Editing an antibody Fv against Prevotella Filament-A precursor

The target was Filament-A precursor from Prevotella, possibly a single domain of it: MKTIIESLLELADISDNNNRIKLYKGMAQKLRDATKEVQFHLMECFYSNLCGLMAHSEMGRTEYKKVNQLLEHFHNILVK

The starting Fv, with VH and VL each numbered sequentially, was: VH: QVQLQESGPGLVAPSQSLSITCTVSGFSLTSYGVNWVRQPPGKGLEWLGMIRGSGATLYNSALKSRLSISKDNSKSQVFLKMNSLHTDDTARYYCARSNDSGMDYWGQGTTLTVSS VL: DIVLTQSPASLSASVGETVTITCRASGNLYANVAWYQQKQGKSPQLLVYYVEYLEDGVPSRFSGSGSGTQYSLKINSLQPEDFGSYYCQHVDSFSVTFGGGTKLEIK

Here is the predicted structure of the unmutated complex.
């Protein structure tokens, strides 16, 4: 869980789009404030959100790679 | 200052083709996608398609056979072409900048009337 | 393809009231929901993106929420300038879809 929150905050630092910055920070804050039961449900939603983002965003290569790595972390946690 | 402006023929006959130009300023067409959206009189918004910064295109599946979207990055222009016009294609046509999941800047729109 | 159904189709309310407009999807939506305001004779304007984030310059009396198949736009303390039409919008990998619209009339 800390690794996911840290990765979202790192994405917020490297993104050049204000909307994506707000999204990443919002996701991190919601995960930080949630109970463990709620965190799992949030992660399911955020995984799908980030997949949709990857499909439609005009993001740079560094940000794209980091989102893709984060999606792999989400997938590994959610499958178990 | 981000701006988009549509220009088109205004009136065309059925079965002819439509060409509309969206001229943009204040941003690069390589950094942002552009959508085409139309609105028939008194009705809602209908997405027609978009062209991404990369040049990749997406189209409304119901209209795909009649639509073509292209651009000239150096002229800051996006082009909508629609063939085989019907009277049902009468609408106001907008171009709008993509900003991920939202269209943050819109042109004023240009009216197309398809009439005999 | 996802179908978006807005309700109500029209709504009449007084200045100072709170109203909610609903957008229902035929399948689960994820984050890629936006809301637009269109005043009579004008172009649409983005109000909300990613379900809940306000576009810069949008008054805080507007708020978006939702998950899964149901999304809402809430307008607290209606002002005279809020009348017009409202549209929800979803973006997926293959398309953009608009809801049918809600016409808000101020009494």

Every structure and effect described here was computed, and none was measured.

The first mutant combined Y to Q at VL position 53 with S to A at VL position 95. Predicted affinity diminished against the starting design, which remained the parent. VL Y53 had rested on target K22 and L23, whereas VL S95 only grazed target H56. The mutant could not be placed reliably, so the lost aromatic packing was only a plausible explanation.

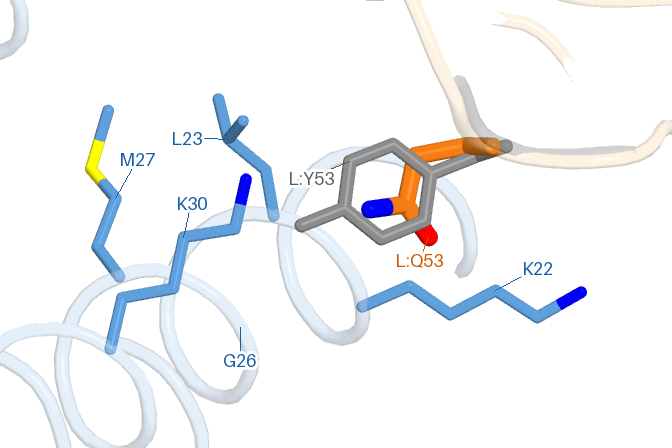
Y to Q at VL position 53 near target K22, L23 and K30, with old side chains gray, new ones orange and the target blue. Here and below, any dashes link polar atoms that lie close in one sampled model; some don't hold up in repeat predictions, and the text doesn't count them.

With A to F at VL position 31, the modelled complex seemed more tightly bound, and this became the parent. The alanine had offered a backbone hydrogen bond to target N49. The phenylalanine instead lay against target L42, C45 and F46, and VL N32 gained hydrogen bonds to target S48 and N49. Covering that hydrophobic patch probably outweighed the packing lost by VH D100 and VL Y50.

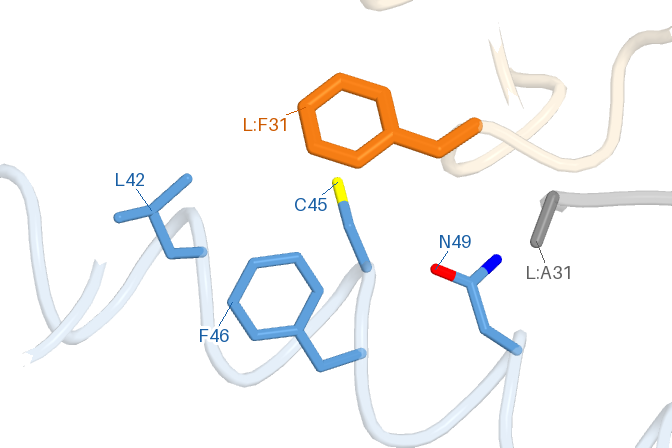
A to F at VL position 31, with target L42, C45, F46 and N49.

Next came S to R at VH position 31 and G to N at VH position 53. The computed verdict was neutral, and the parent stayed. The arginine packed against target E58, which the serine had hardly reached, and the asparagine hydrogen-bonded to E58 in place of the glycine backbone. VH R52, however, lost its salt bridge to E58 and its bond to the target S57 backbone, so gains and losses may have cancelled.

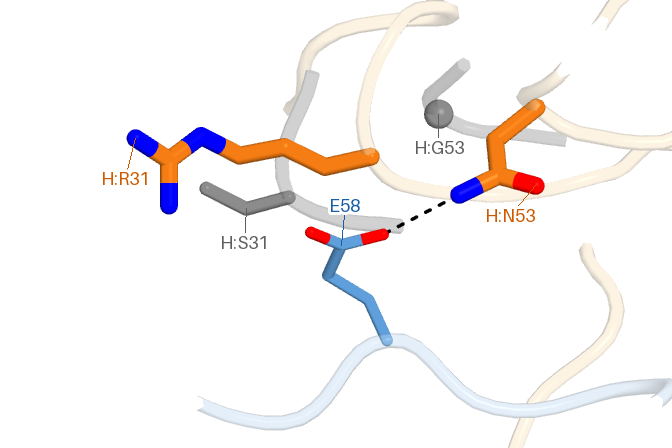
S to R at VH position 31 and G to N at VH position 53, with target E58.

For G to K at VH position 53 plus E to Y at VL position 52, predicted affinity fell far below the parent's. The glycine backbone had bonded to target E58, and the glutamate had formed a salt bridge with target K30. No dependable pose emerged. Either crowding by the lysine or removal of the charge pair could have been responsible.

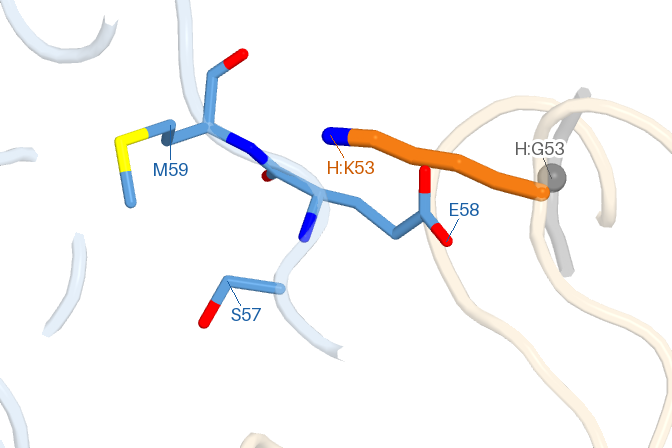
G to K at VH position 53, laid onto the parent's pose, with target S57, E58 and M59.

With E to A at VL position 55 and S to T at VL position 93, the complex seemed more loosely bound in the model. Alanine could not keep the glutamate's hydrogen bond to target N19. The threonine packed against target A55, which the serine had only brushed, but that apparently did not make up for the missing polar contact.

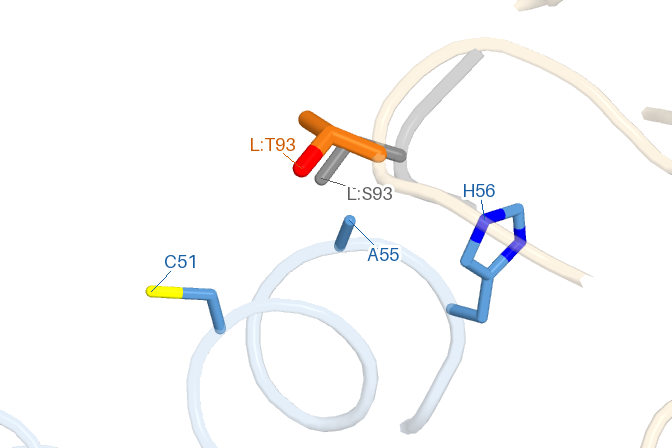
S to T at VL position 93, with target C51, A55 and H56.

The next mutant paired F to H at VL position 31 with Y to K at VL position 49. The computed verdict was a large loss, with no trustworthy pose. Histidine is a more polar ring, presumably less suited to target L42, C45 and F46. The framework tyrosine had both packed against and hydrogen-bonded to target N19, a dual role that a flexible lysine might struggle to fill.

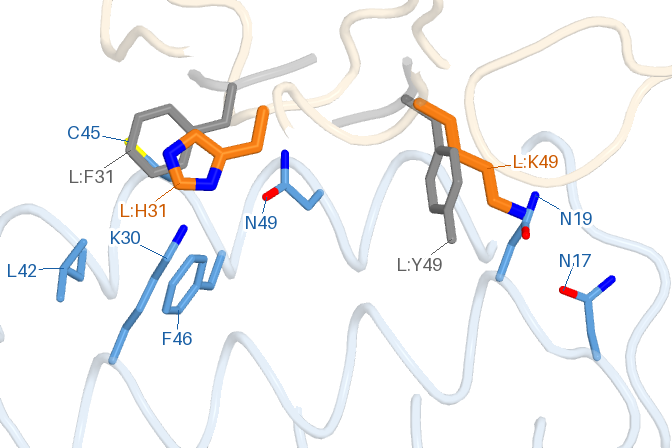
F to H at VL position 31 and Y to K at VL position 49, laid onto the parent's pose, with target N19, L42, C45 and F46.

After N to D at VL position 32 and Y to F at VL position 53, predicted affinity was lower than the parent's. The aspartate still touched target N49 but lost the hydrogen bonds to it and S48, perhaps because a carboxylate cannot donate them as an amide can. The ring at 53 moved from target L23 and G26 to K22. VL Y30 shifted toward target K30 and F46, while VL F31 let go of L42 and C45.

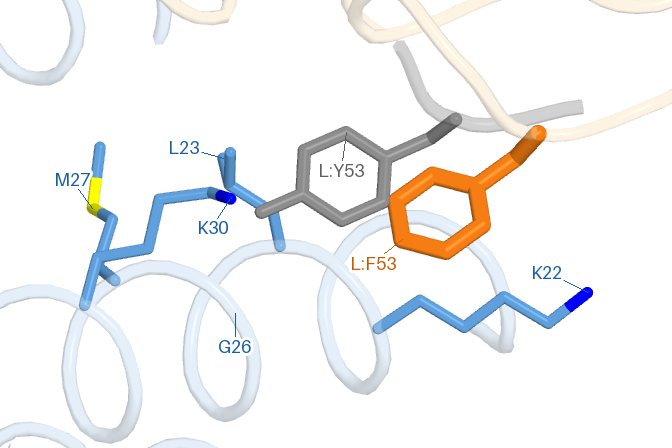
Y to F at VL position 53, with target K22, L23 and G26.

With G to S at VH position 53 alone, the modelled complex seemed more loosely bound. The serine hydrogen-bonded to target E58, replacing the glycine's backbone bond, and VH R52 again lost its links to target S57 and E58. Even a small side chain here appeared to disturb its neighbour, although the mutant with asparagine here and VH R31 had absorbed the same losses.

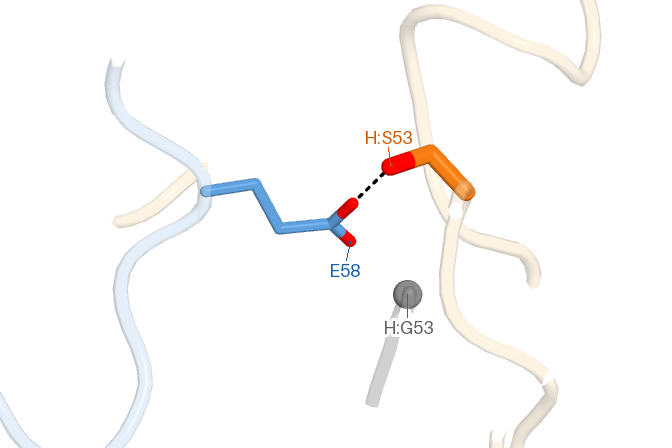
G to S at VH position 53, with target E58.

Y to K at VL position 49 was then paired with Y to Q at VL position 50. The computed verdict was a large loss. The first tyrosine had held target N19, and the second had covered target L23, N49 and L53. The mutant's pose was uncertain, but two flexible polar side chains were probably poor substitutes for broad rings against these helices.

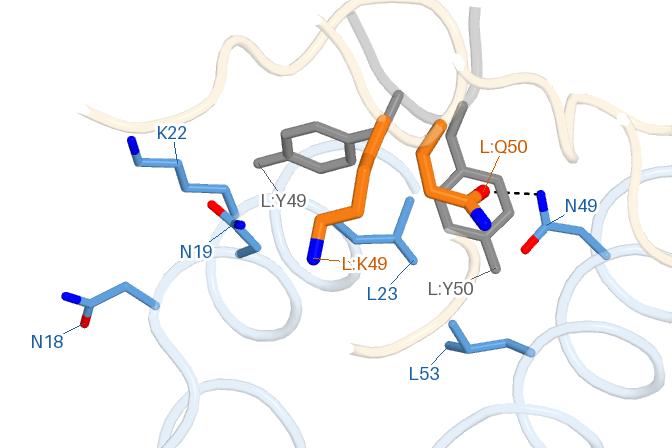
Y to K at VL position 49 and Y to Q at VL position 50, with target N19, L23, N49 and L53.

For S to R at VH position 31 together with S to K at VH position 98, predicted affinity improved, and both edits entered the parent. The arginine again packed against target E58, and the lysine reached target H56 from a position that had made no lasting contact. These longer side chains apparently more than repaid the bonds that VH R52 and G53 lost around target S57 and E58, though neither edit was tested alone.

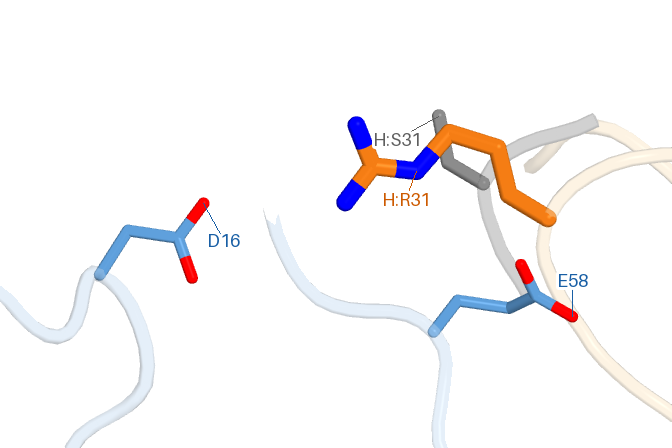
S to R at VH position 31, with target D16 and E58.

With R to S at VH position 52 and L to P at VL position 54, the complex was predicted to be much more loosely bound, and its pose was unresolved. The arginine had hydrogen-bonded to the backbone of target A55, and the leucine's backbone to target K22. Serine has little reach, while proline restricts the backbone and lacks an amide hydrogen, so either edit could have hurt.

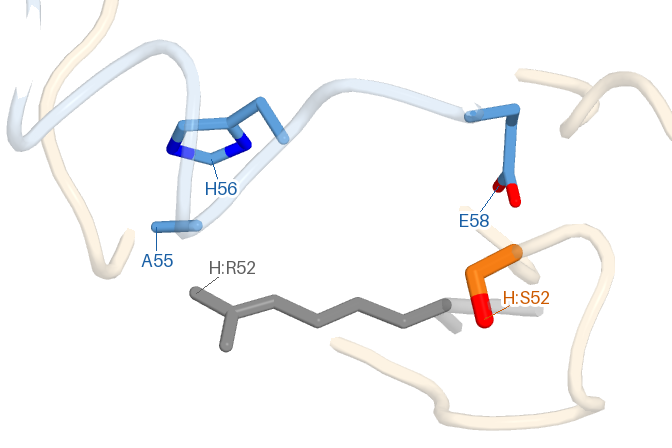
R to S at VH position 52, with target A55, H56 and E58.

Then came V to I at VL position 91 and F to P at VL position 94. The computed verdict was a gain, and both were carried forward. Neither new residue touched the target consistently, although the valine had packed against H56. Across the interface, VH R31 and Y32 gained hydrogen bonds to target E58, while VH R52 and VL D92 lost theirs to A55 and H56. The benefit therefore looked indirect, perhaps through a reshaped CDR-L3.

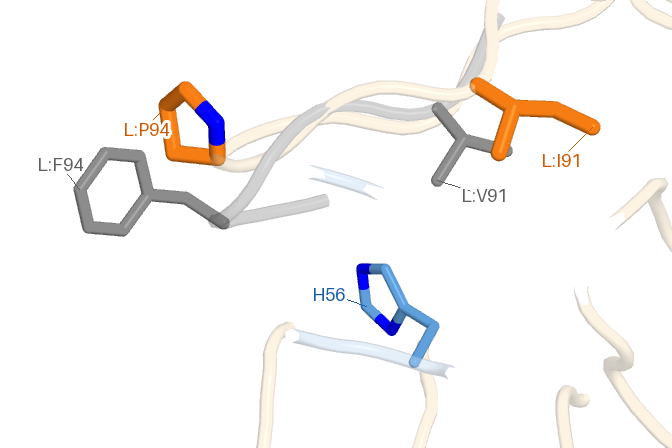
V to I at VL position 91 and F to P at VL position 94, with target H56.

Following G to D at VH position 102, predicted affinity diminished against the parent. Neither residue made a persistent target contact, but neighbouring VH S101 lost its hydrogen bond to target N19. An unfavourable approach of VH D100 to target E58 also vanished, without rescuing the mutant. The glycine may have allowed CDR-H3 a shape that aspartate did not.

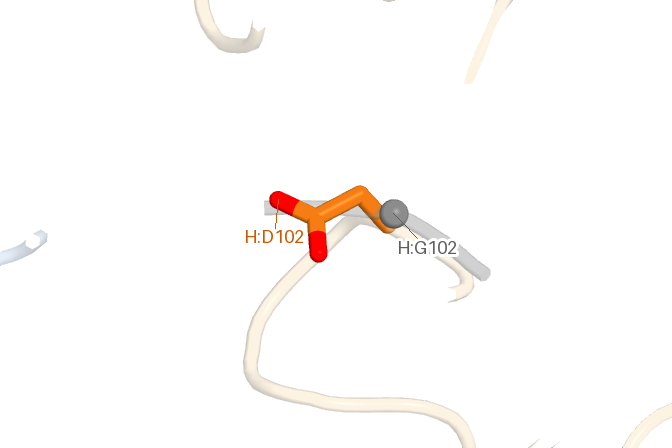
G to D at VH position 102, with no target residue close enough to draw.

With R to Q at VH position 52 and D to L at VL position 92, the modelled complex seemed about as tightly bound, and the parent was kept. The glutamine only skimmed target H56, where the arginine had packed, and the leucine was as marginal at target S48 as the aspartate. VH Y32 lost its hydrogen bond to target E58. Arginine at 52 thus appeared dispensable in this setting.

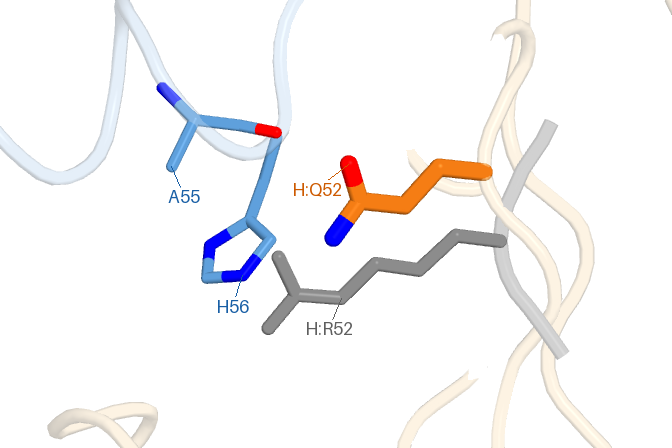
R to Q at VH position 52, with target A55 and H56.

The next edit was Y to N at VL position 30. The computed verdict was a large loss. The tyrosine had lain across target E44, C45 and S48, with its backbone bonded to N49, whereas the asparagine made just a hydrogen bond to S48. The pose shifted, and VH R31 left target E58 for a salt bridge with D16. The ring had probably helped set the orientation of the whole Fv.

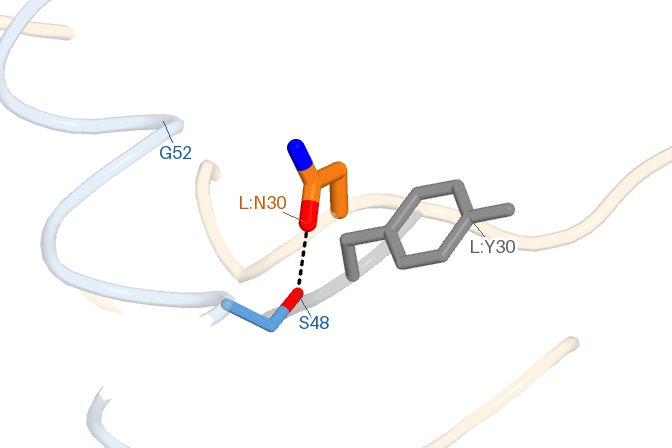
Y to N at VL position 30, with the old binder laid onto the new pose, beside target S48 and G52.

For R to S at VH position 31 with G to S at VH position 53, predicted affinity dropped below the parent's. The arginine had packed against target E58 and bonded to its backbone, but the restored serine scarcely reached it. VH S53 added a hydrogen bond to E58 where the glycine had no stable contact. Since that edit had already been unfavourable alone, the loss could not be assigned to the reversion.

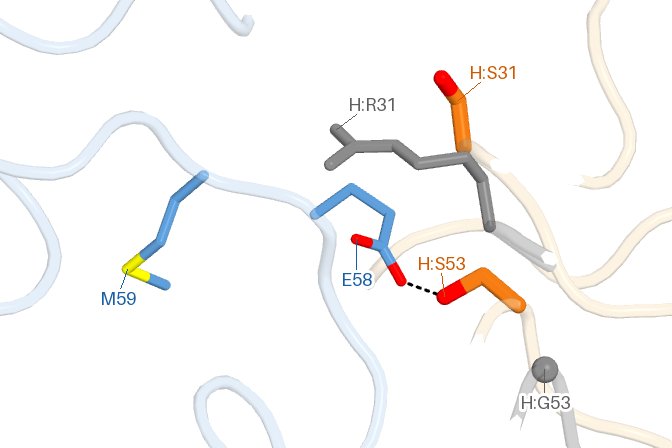
R to S at VH position 31 and G to S at VH position 53, with target E58 and M59.

The best design carried S to R at 31 and S to K at 98 in VH, and A to F at 31, V to I at 91 and F to P at 94 in VL. It had a confidently modelled interface and was predicted to bind far better than the start: VH: QVQLQESGPGLVAPSQSLSITCTVSGFSLTRYGVNWVRQPPGKGLEWLGMIRGSGATLYNSALKSRLSISKDNSKSQVFLKMNSLHTDDTARYYCARKNDSGMDYWGQGTTLTVSS VL: DIVLTQSPASLSASVGETVTITCRASGNLYFNVAWYQQKQGKSPQLLVYYVEYLEDGVPSRFSGSGSGTQYSLKINSLQPEDFGSYYCQHIDSPSVTFGGGTKLEIK

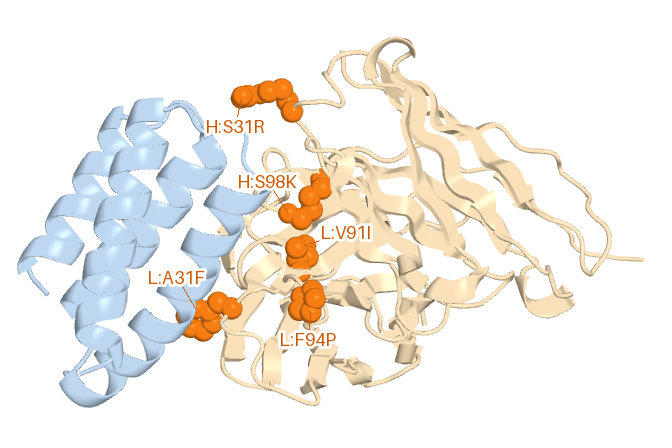
The final complex, with the target pale blue, the binder pale orange and side chains that differ from the start as orange spheres.

Overall, the predictions favoured aromatic side chains against the target's helices. Single edits supported this best for VL F31 on target L42, C45 and F46, and for VL Y30 on E44, C45 and S48. Paired edits suggested keeping VL Y49, Y50 and Y53 over target N19, K22, L23 and L53, along with polar partners: VL N32 for target S48 and N49, VL E55 for N19 and VL E52 for K30. At the target loop around E58 and the adjacent H56, the models favoured the long, basic VH R31 and K98 together, with VL I91 and P94 apparently helping indirectly. They argued against trading interface rings for polar side chains, replacing VH G53 or G102, and assuming that a new hydrogen bond alone would improve a design.